The target is a ChrR-like cupin domain-containing protein from Bacillales.

Target sequence: MNLEAKEFIKILKDNEQLWNDSELVGSKIKSYWGNEDEKEVFIAKFAPDTFVPLHDHPGREFTYVLKGEMRVNNKEFYTGDFLTAGPGDCHEILFVKETVCLIITEKNIQFIN

Starting minibinder sequence: VSEEIKEEAKKIAKKFGVPEKIAVMNLVAGIYALINAYMREAGEESDLTKEEMKKILEKEKKKLVEHFSNFGWNKEYVEALLDAAEKIILS

A model of the two together, with the target as the first chain:
Amino acid sequence: MNLEAKEFIKILKDNEQLWNDSELVGSKIKSYWGNEDEKEVFIAKFAPDTFVPLHDHPGREFTYVLKGEMRVNNKEFYTGDFLTAGPGDCHEILFVKETVCLIITEKNIQFIN
Amino acid sequence: VSEEIKEEAKKIAKKFGVPEKIAVMNLVAGIYALINAYMREAGEESDLTKEEMKKILEKEKKKLVEHFSNFGWNKEYVEALLDAAEKIILS
């Protein structure tokens, strides 16, 4: 095992991160990590009534609900629930309450017309 | 998405300097947000006149504009999106 290759660890303190606008109205993000290949790790905050239109997942996406309530294809998810979606798993999302999610994506989602 | 949605989104994209596909996404999102708010306020399946529907839509639109603006989004952009959404819903 080559331990020298792991000498640098990236540590991000939540209180040092800022909420930034995303592209979707009603949402804010704290980006923790990303690379040139569209892989991203971020936390997203959604206002109540925010709606994510129908979209597909060209890569695998993992979503953990840190706090709140949302409906994915009209199925309810709450604090502590987990969702994973990949190619062909098209869904839309309504945020019922202010919701905070940890999101890990292999590629950017694709909105469907 | 309908041609009307594309046309309205194109105007908004130009005015606010955002990519057209992002404006389309946010207009569709605004349409559904407004429909959901309307359905929550209107309650049961009652047969309202178009004038009564418009009254509720205008009230809920104003609430959503204030709501998203208080969440930190540009008020003018949100207003443009929701004005277009209401127009499309009533067309």
């Amino acid at each position: 095992m080559n331990l020298e290759a792991k000498e640098f660890i990236k540590i991000l303190k939540d209180n040092e991160q800022l909420w930034n606008d995303s592209e979707l109205v009603g949402s804010k993000i704290k980006s923790y990590w990303g690379n040139e290949d569209e892989k991203e790790v971020f936390i997203a905050k959604f206002a109540p009534d925010t709606f994510v239109p129908l979209h597909d997942h060209p890569g695998r996406e993992f979503t953990y609900v840190l706090k709140g309530e949302m409906r994915v294809n009209n199925k309810e998810f709450y604090t502590g629930d987990f969702l994973t979606a990949g190619p062909g798993d098209c869904h839309e999302i309504l945020f019922v309450k202010e919701t905070v999610c940890l999101i890990i994506t292999e590629k950017n989602i694709q909105f469907i017309n | 998405v309908s041609e009307e949605i594309k046309e309205e989104a194109k105007k908004i994209a130009k005015k606010f300097g955002v990519p057209e596909k992002i404006a389309v996404m946010n207009l569709v999102a605004g349409i559904y947000a407004l429909i959901n708010a309307y359905m929550r306020e209107a309650g049961e399946e009652s047969d309202l006149t178009k004038e009564e529907m418009k009254k509720i839509l205008e009230k809920e639109k104003k609430k959503l504009v204030e709501h998203f603006s208080n969440f930190g989004w540009n008020k003018e952009y949100v207003e443009a999106l929701l004005d277009a959404a209401e127009k499309i819903i009533l067309s």

All structures and binding effects described here come from computation, not from experiment.

The first mutant introduces N26Q into the starting design, which serves as the template until a better design replaces it. Binder N26, in helix 2, hydrogen-bonds to the backbone of target E23 and V25 and rests against V25. In short, the prediction for N26Q is far worse. No reliable binding arrangement emerges, possibly because an extra methylene carries the amide past its backbone partners.

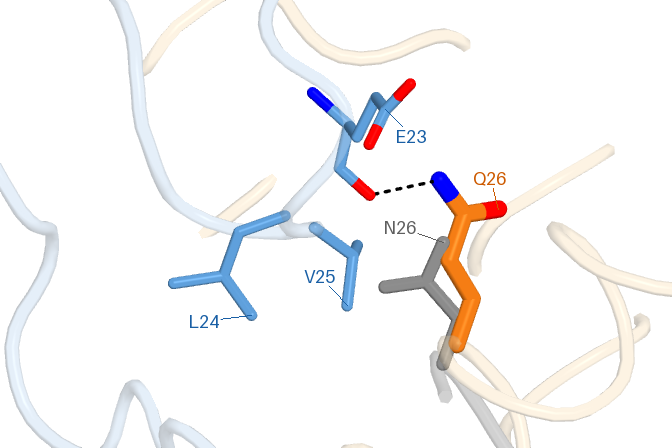
N26Q beside target E23, L24 and V25, with the old side chain in gray, the new one in orange and target residues in blue. Each close-up shows one of several predicted models, with close polar atoms joined by dashes; the text follows the consensus of the predictions, so the two can differ.

I22T/R40M/L64P spans helices 2 and 3. Binder I22 touches target E23, while R40 forms a salt bridge with target D49 and L64 lies against the same aspartate. The mutant is expected to be far less able to bind. T22 still meets E23, but M40 and P64 make no stable contact, and binder A29, N36 and F71 lose target P53, L94 and E98, respectively. Proline may distort helix 3, although its effect is not isolated.

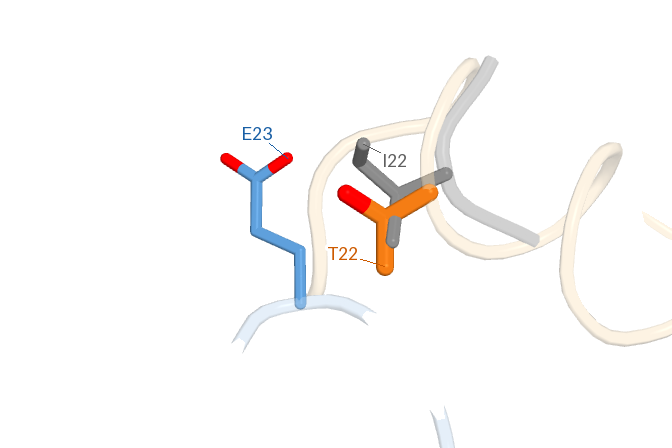
I22T beside target E23.

M25I/A29F/F71H alters binder M25, which contacts target E23, L24, P53 and F111, and A29, which also meets P53. Binder F71, in helix 3, lies against target G26, K28, K45, F46, A47 and E98. Under these substitutions, the interface is predicted to become much weaker. The binder cannot be placed with confidence. Crowding at position 29 and loss of nonpolar packing at the other two are both plausible causes.

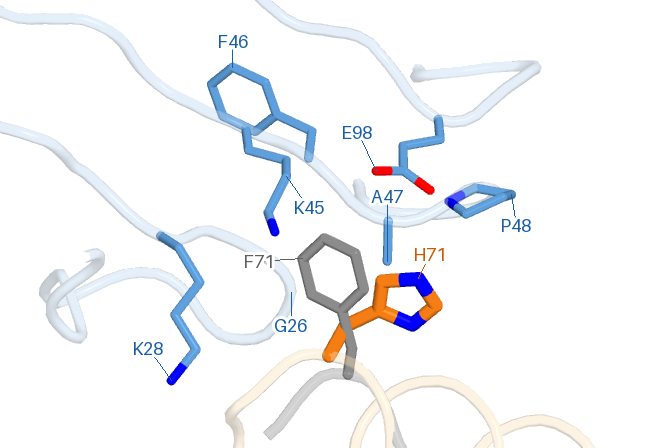
F71H, overlaid on the template's pose, with target G26, K28, K45, F46, A47, P48 and E98.

In V28I/R40Q/H67R, the original valine touches target P53 and the arginine pairs with target D49. The histidine, in helix 3, contacts target A47 and P48 and hydrogen-bonds to the P48 backbone. Modelled binding is weaker in this mutant than in the template. I28 retains P53, Q40 disengages, and R67 pairs with D49 and touches P48 without the backbone bond. The hydrogen bond from binder G72 to target K28 also disappears, so a relocated salt bridge apparently does not cover the losses.

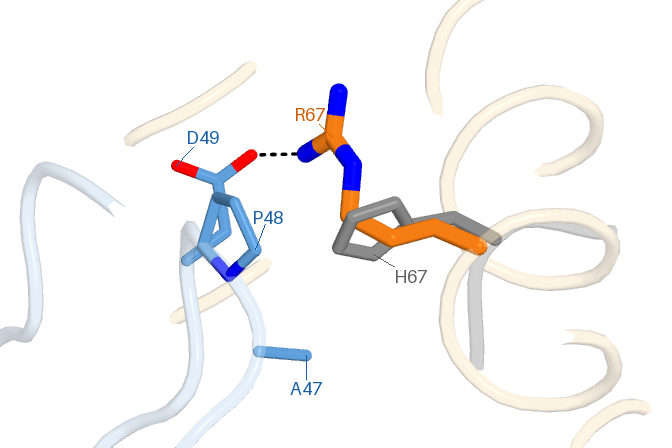
H67R with target A47, P48 and D49.

H67F changes only that histidine, the partner of target A47 and P48. The computed result, in a word, is worse. F67 still touches P48, but its ring cannot hydrogen-bond to the backbone, and binder F71 and G72 both lose target K28. Together with the arginine mutant, this suggests that the polar ring of histidine helps position the end of helix 3.

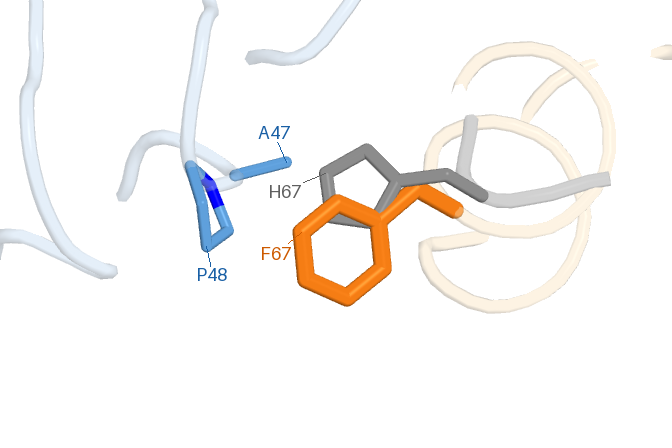
H67F with target A47 and P48.

M25V/A33Y/F71L shortens the methionine that reaches target L24, P53 and F111, enlarges a helix 2 alanine that grazes target D49, and removes the ring lying along target K45 to A47. These changes are predicted to leave the binder much less able to bind. No dependable complex is obtained. Reduced packing at two broad contacts could be responsible, as could the bulk of Y33.

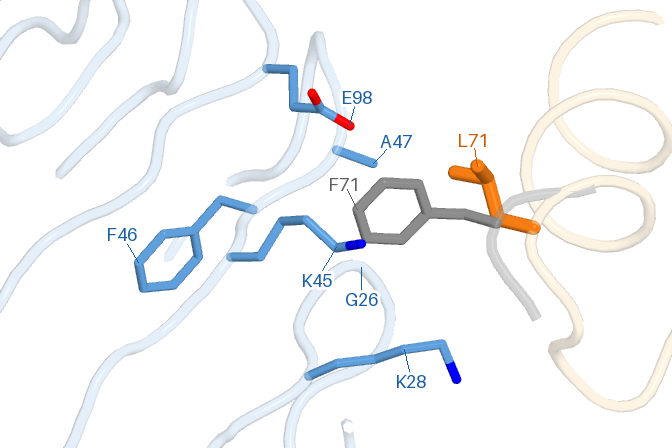
F71L among target G26, K28, K45, F46, A47 and E98.

G30Q adds a side chain at a helix 2 position with no stable target contact. With this substitution, the modelled interface becomes stronger, and the mutant becomes the template. Q30 only brushes target V25, while binder F71 gains target S27, and N36, L64 and W73 each lose a contact. These shifts do not clearly explain the gain. Replacing a flexible glycine may instead steady the helix.

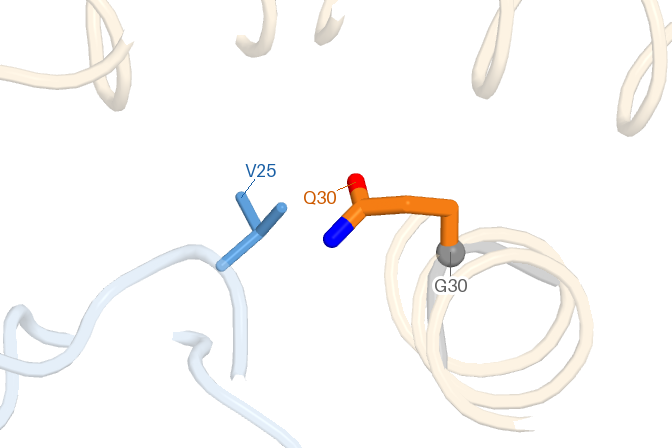
G30Q beside target V25.

M25I/N26H/Y32M affects the binding face of helix 2, where M25 contacts target E23, L24, P53 and F111, N26 bonds to the target backbone, and Y32 leans on target F51. Predicted binding is far weaker than in the template, and the mutant has no well-defined placement. The result is consistent with the sensitivity of N26 seen earlier, although branching at position 25 or loss of the aromatic ring at 32 may contribute.

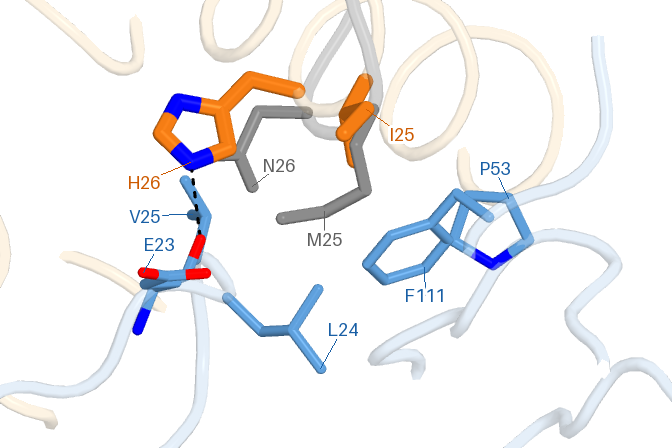
M25I and N26H with target E23, L24, V25, P53 and F111.

Q30G/W73F removes the glutamine near target V25 and shrinks the tryptophan in the loop after helix 3. W73 covers target S22, L24, V25 and G26 and hydrogen-bonds to the S27 backbone. Put briefly, the prediction is worse. F73 contacts target D21 and V25 through K28 but lacks the indole NH, and the bond from binder G72 to K28 is lost. Both the missing hydrogen bonds and the restored glycine probably matter.

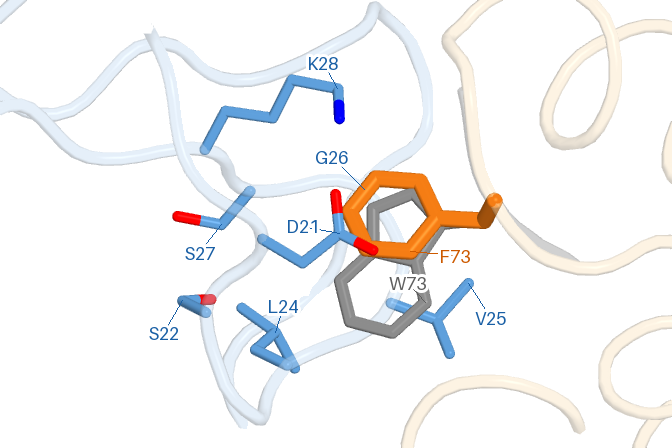
W73F with target D21, S22 and L24 through K28.

W73K replaces the same tryptophan, with its broad packing and its bond to target S27, while leaving Q30 in place. The mutant is expected to bind less well. K73 hydrogen-bonds to the backbone of target S22 and touches V25, but binder G72 again loses target K28. A slender, flexible side chain seems a poor substitute for a flat ring that both covers this surface and bonds to it.

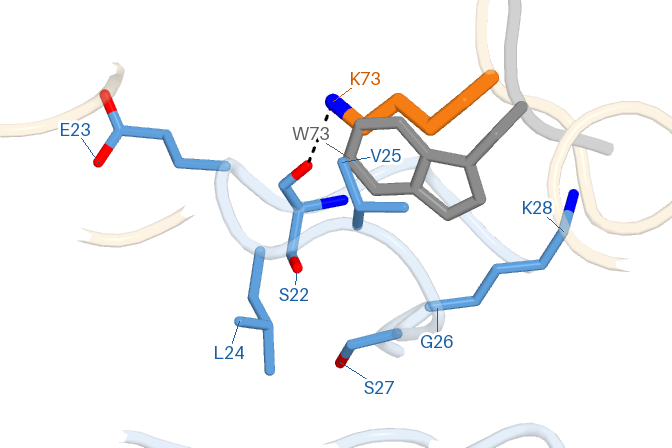
W73K with target S22 through K28.

A33V/R40E/E45K enlarges the alanine at the edge of target D49, reverses the charge of that aspartate's salt-bridge partner, and changes a binder loop residue with no lasting target contact. Under this combination, the computed interface becomes neither clearly stronger nor weaker, and the template is retained. V33 lightly touches target D49 and F51, binder A29 gains F51, and neither E40 nor K45 engages. Either the salt bridge is dispensable here or the other substitutions offset its loss.

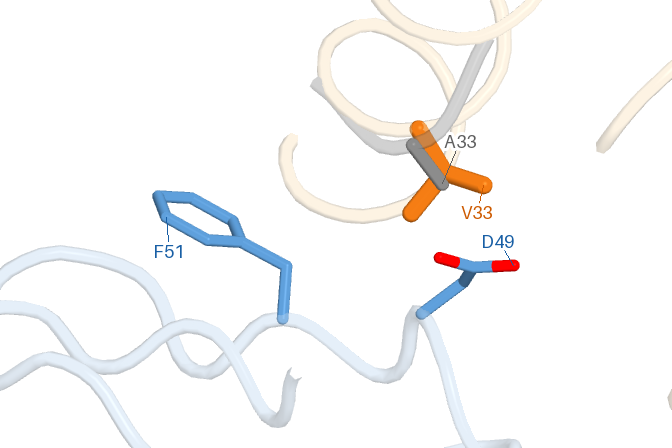
A33V with target D49 and F51.

L81E places an acid in helix 4, where the leucine just reaches target V25. In this mutant, predicted binding is weaker than in the template. E81 makes no stable contact, and binder F71 loses target S27. Because the original contact is so slight, the cost may come from putting a charge into nonpolar packing that supports the interface.

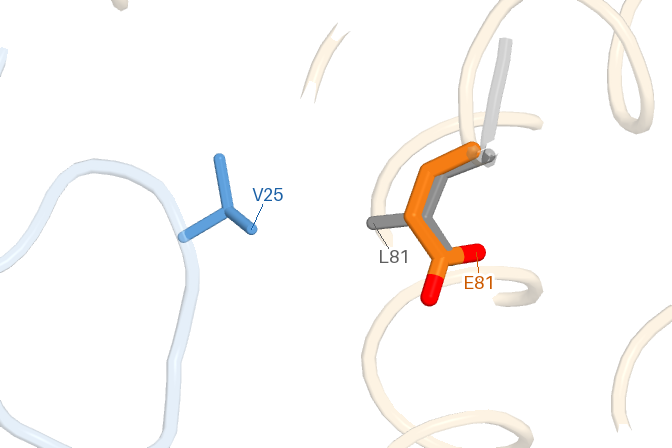
L81E beside target V25.

F71W enlarges the helix 3 ring that now contacts target G26, S27, K45, F46 and A47. The predicted effect is best summed up as neutral, and the substitution is not carried forward. W71 keeps K45 to A47 and exchanges G26 and S27 for target P48 and E98, while binder G72 and W73 lose their hydrogen bonds to the target. New packing may roughly balance the disturbance of the adjoining loop.

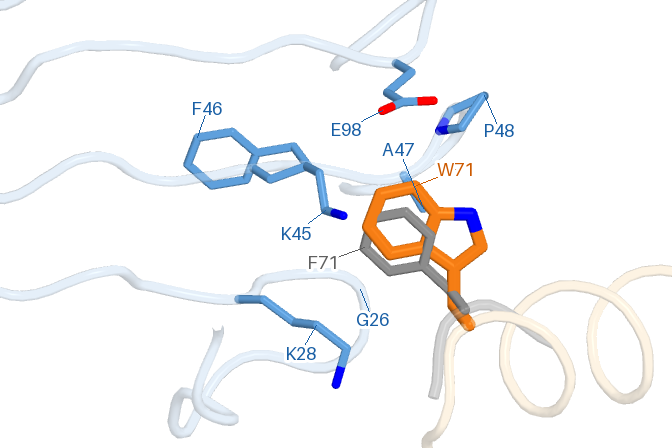
F71W among target G26, K28, K45 through P48, and E98.

N26V/Y32W/W73L replaces the asparagine bonded to target E23 and V25, the tyrosine against target F51, and the tryptophan bonded to target S27. The resulting binder is predicted to be far less able to engage the target. No trustworthy bound structure is found. Neither valine nor leucine can form side-chain hydrogen bonds, which offers a likely reason, though the larger ring at 32 cannot be excluded.

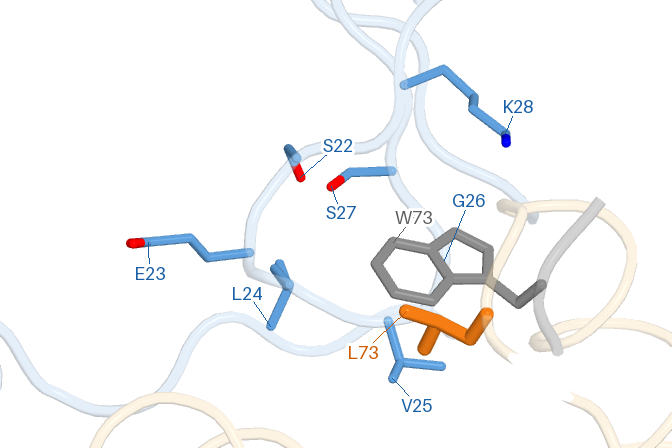
W73L, overlaid on the template's pose, with target S22 through K28.

I22T/N36R changes two helix 2 residues, of which the isoleucine rests on target E23 and the asparagine skims target L94. With this pair, the interface is expected to become stronger, and both substitutions enter the template. T22 adds a hydrogen bond to E23, and R36 lies against L94 despite the nearby positive charge of target R71. A hydroxyl suits a glutamate neighbour, and the long arginine stem can pack against leucine, so either could account for the gain.

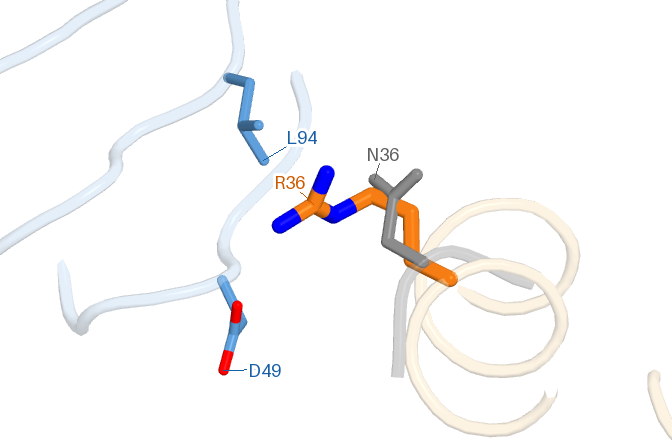
N36R with target D49 and L94.

V24I/A29V/Q30M makes helix 2 more hydrophobic. Binder V24 has no stable target contact, A29 sits against target F51 and P53, and Q30 grazes target V25. Computed binding is far weaker in the mutant than in the template. I24 remains out of contact, V29 keeps both partners, M30 settles against V25, and binder F68 loses target T50. These modest changes do not explain so large a drop, although a branched valine may fit poorly in the space alanine occupied.

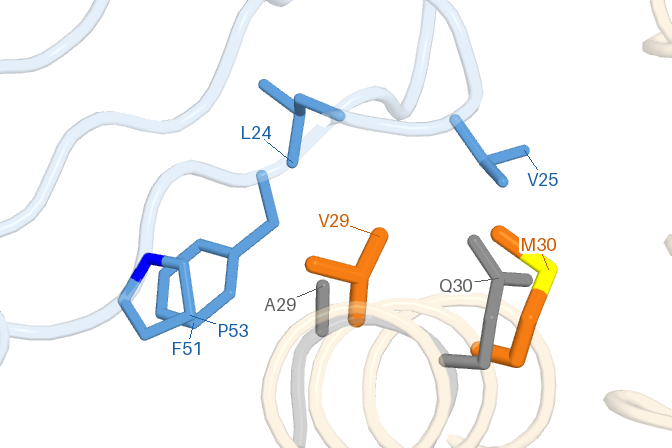
A29V and Q30M with target L24, V25, F51 and P53.

A33V/M53Q/K55A revisits the alanine bordering target D49 and changes two helix 3 residues that make no persistent target contact. In a word, the prediction is better, and this mutant becomes the template. V33 brushes target D49 and F51, Q53 and A55 remain unengaged, and binder T22 loses its hydrogen bond to target E23. The contacts offer little explanation. Better filling near F51 or an effect on the binder's own fold is possible, but no single substitution can be credited.

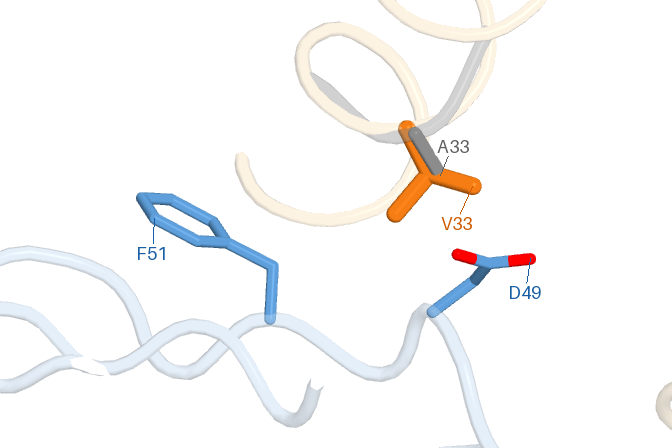
A33V between target D49 and F51.

R40M, now made alone, removes the charge from the helix 2 arginine paired with target D49. The substitution is expected to leave the binder less able to bind. M40 has no stable target contact and no other contact changes, which points to a useful salt bridge in this template. Its value appears to depend on context, since the mutant containing R40E was roughly neutral.

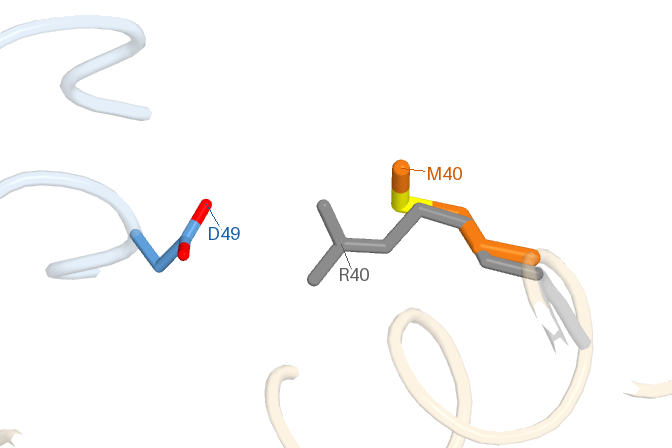
R40M beside target D49.

F68M replaces a helix 3 ring seated against target V25, G26 and A47. Under F68M, the modelled interface becomes much weaker. M68 reaches the same residues, and binder V33 makes fuller contact with target D49, so the identity of the partners does not explain the loss. A rigid, flat ring probably fills the space over the target glycine better than a flexible thioether chain.

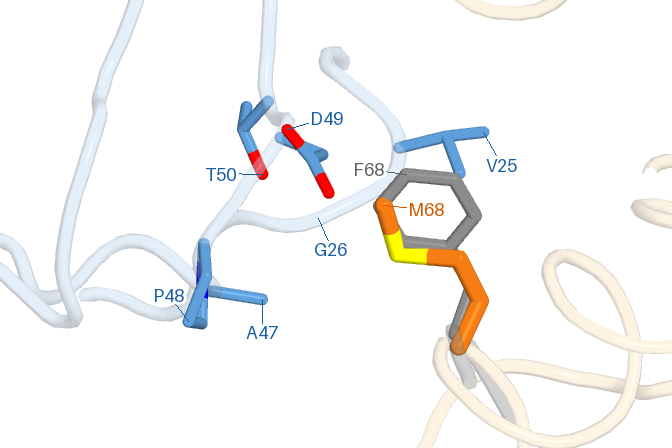
F68M with target V25, G26 and A47 through T50.

The best design overall carries I22T/G30Q/A33V/N36R/M53Q/K55A. It is predicted to be far better than the starting design, and its interface is modelled with confidence.

Final minibinder sequence: VSEEIKEEAKKIAKKFGVPEKTAVMNLVAQIYVLIRAYMREAGEESDLTKEEQKAILEKEKKKLVEHFSNFGWNKEYVEALLDAAEKIILS

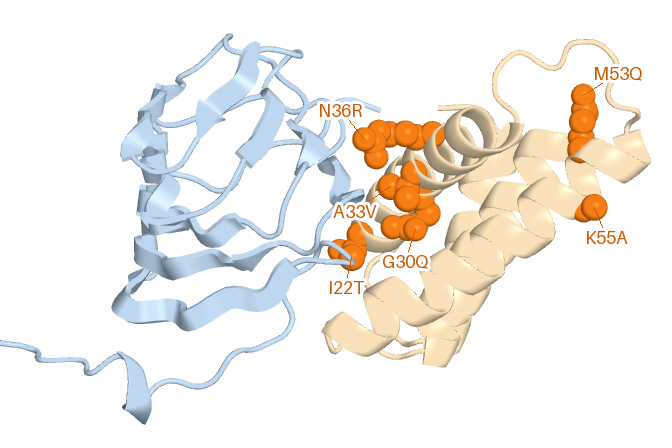
The final complex, with the target in pale blue, the binder in pale orange and the side chains that differ from the start as orange spheres.

The predictions favor a binder that combines aromatic packing with hydrogen bonds to the target backbone. Binder F68, F71 and W73 cover the target around V25 to S27 and K45 to A47. Position 68 prefers phenylalanine to methionine, 71 accepts phenylalanine or tryptophan, and 73 does best with tryptophan. Binder N26, H67 and W73 bond to the target backbone at E23 and V25, at P48 and at S27, respectively, and the backbone of G72 bonds to target K28.

Along helix 2, the favored design keeps M25, V28, a small A29 and Y32 against the nonpolar target patch around F51 and P53, although these positions were changed only in combination. Glutamine is preferred to glycine at 30. T22 and V33 appear in improved combinations, as does R36, which in the final model rests on target L94 and joins R40 in pairing with target D49. The predictions argue against lengthening N26, removing the hydrogen-bonding rings at 67 and 73, giving up the ring at 68, placing an acid at 81, or removing the charge at 40 with no other change.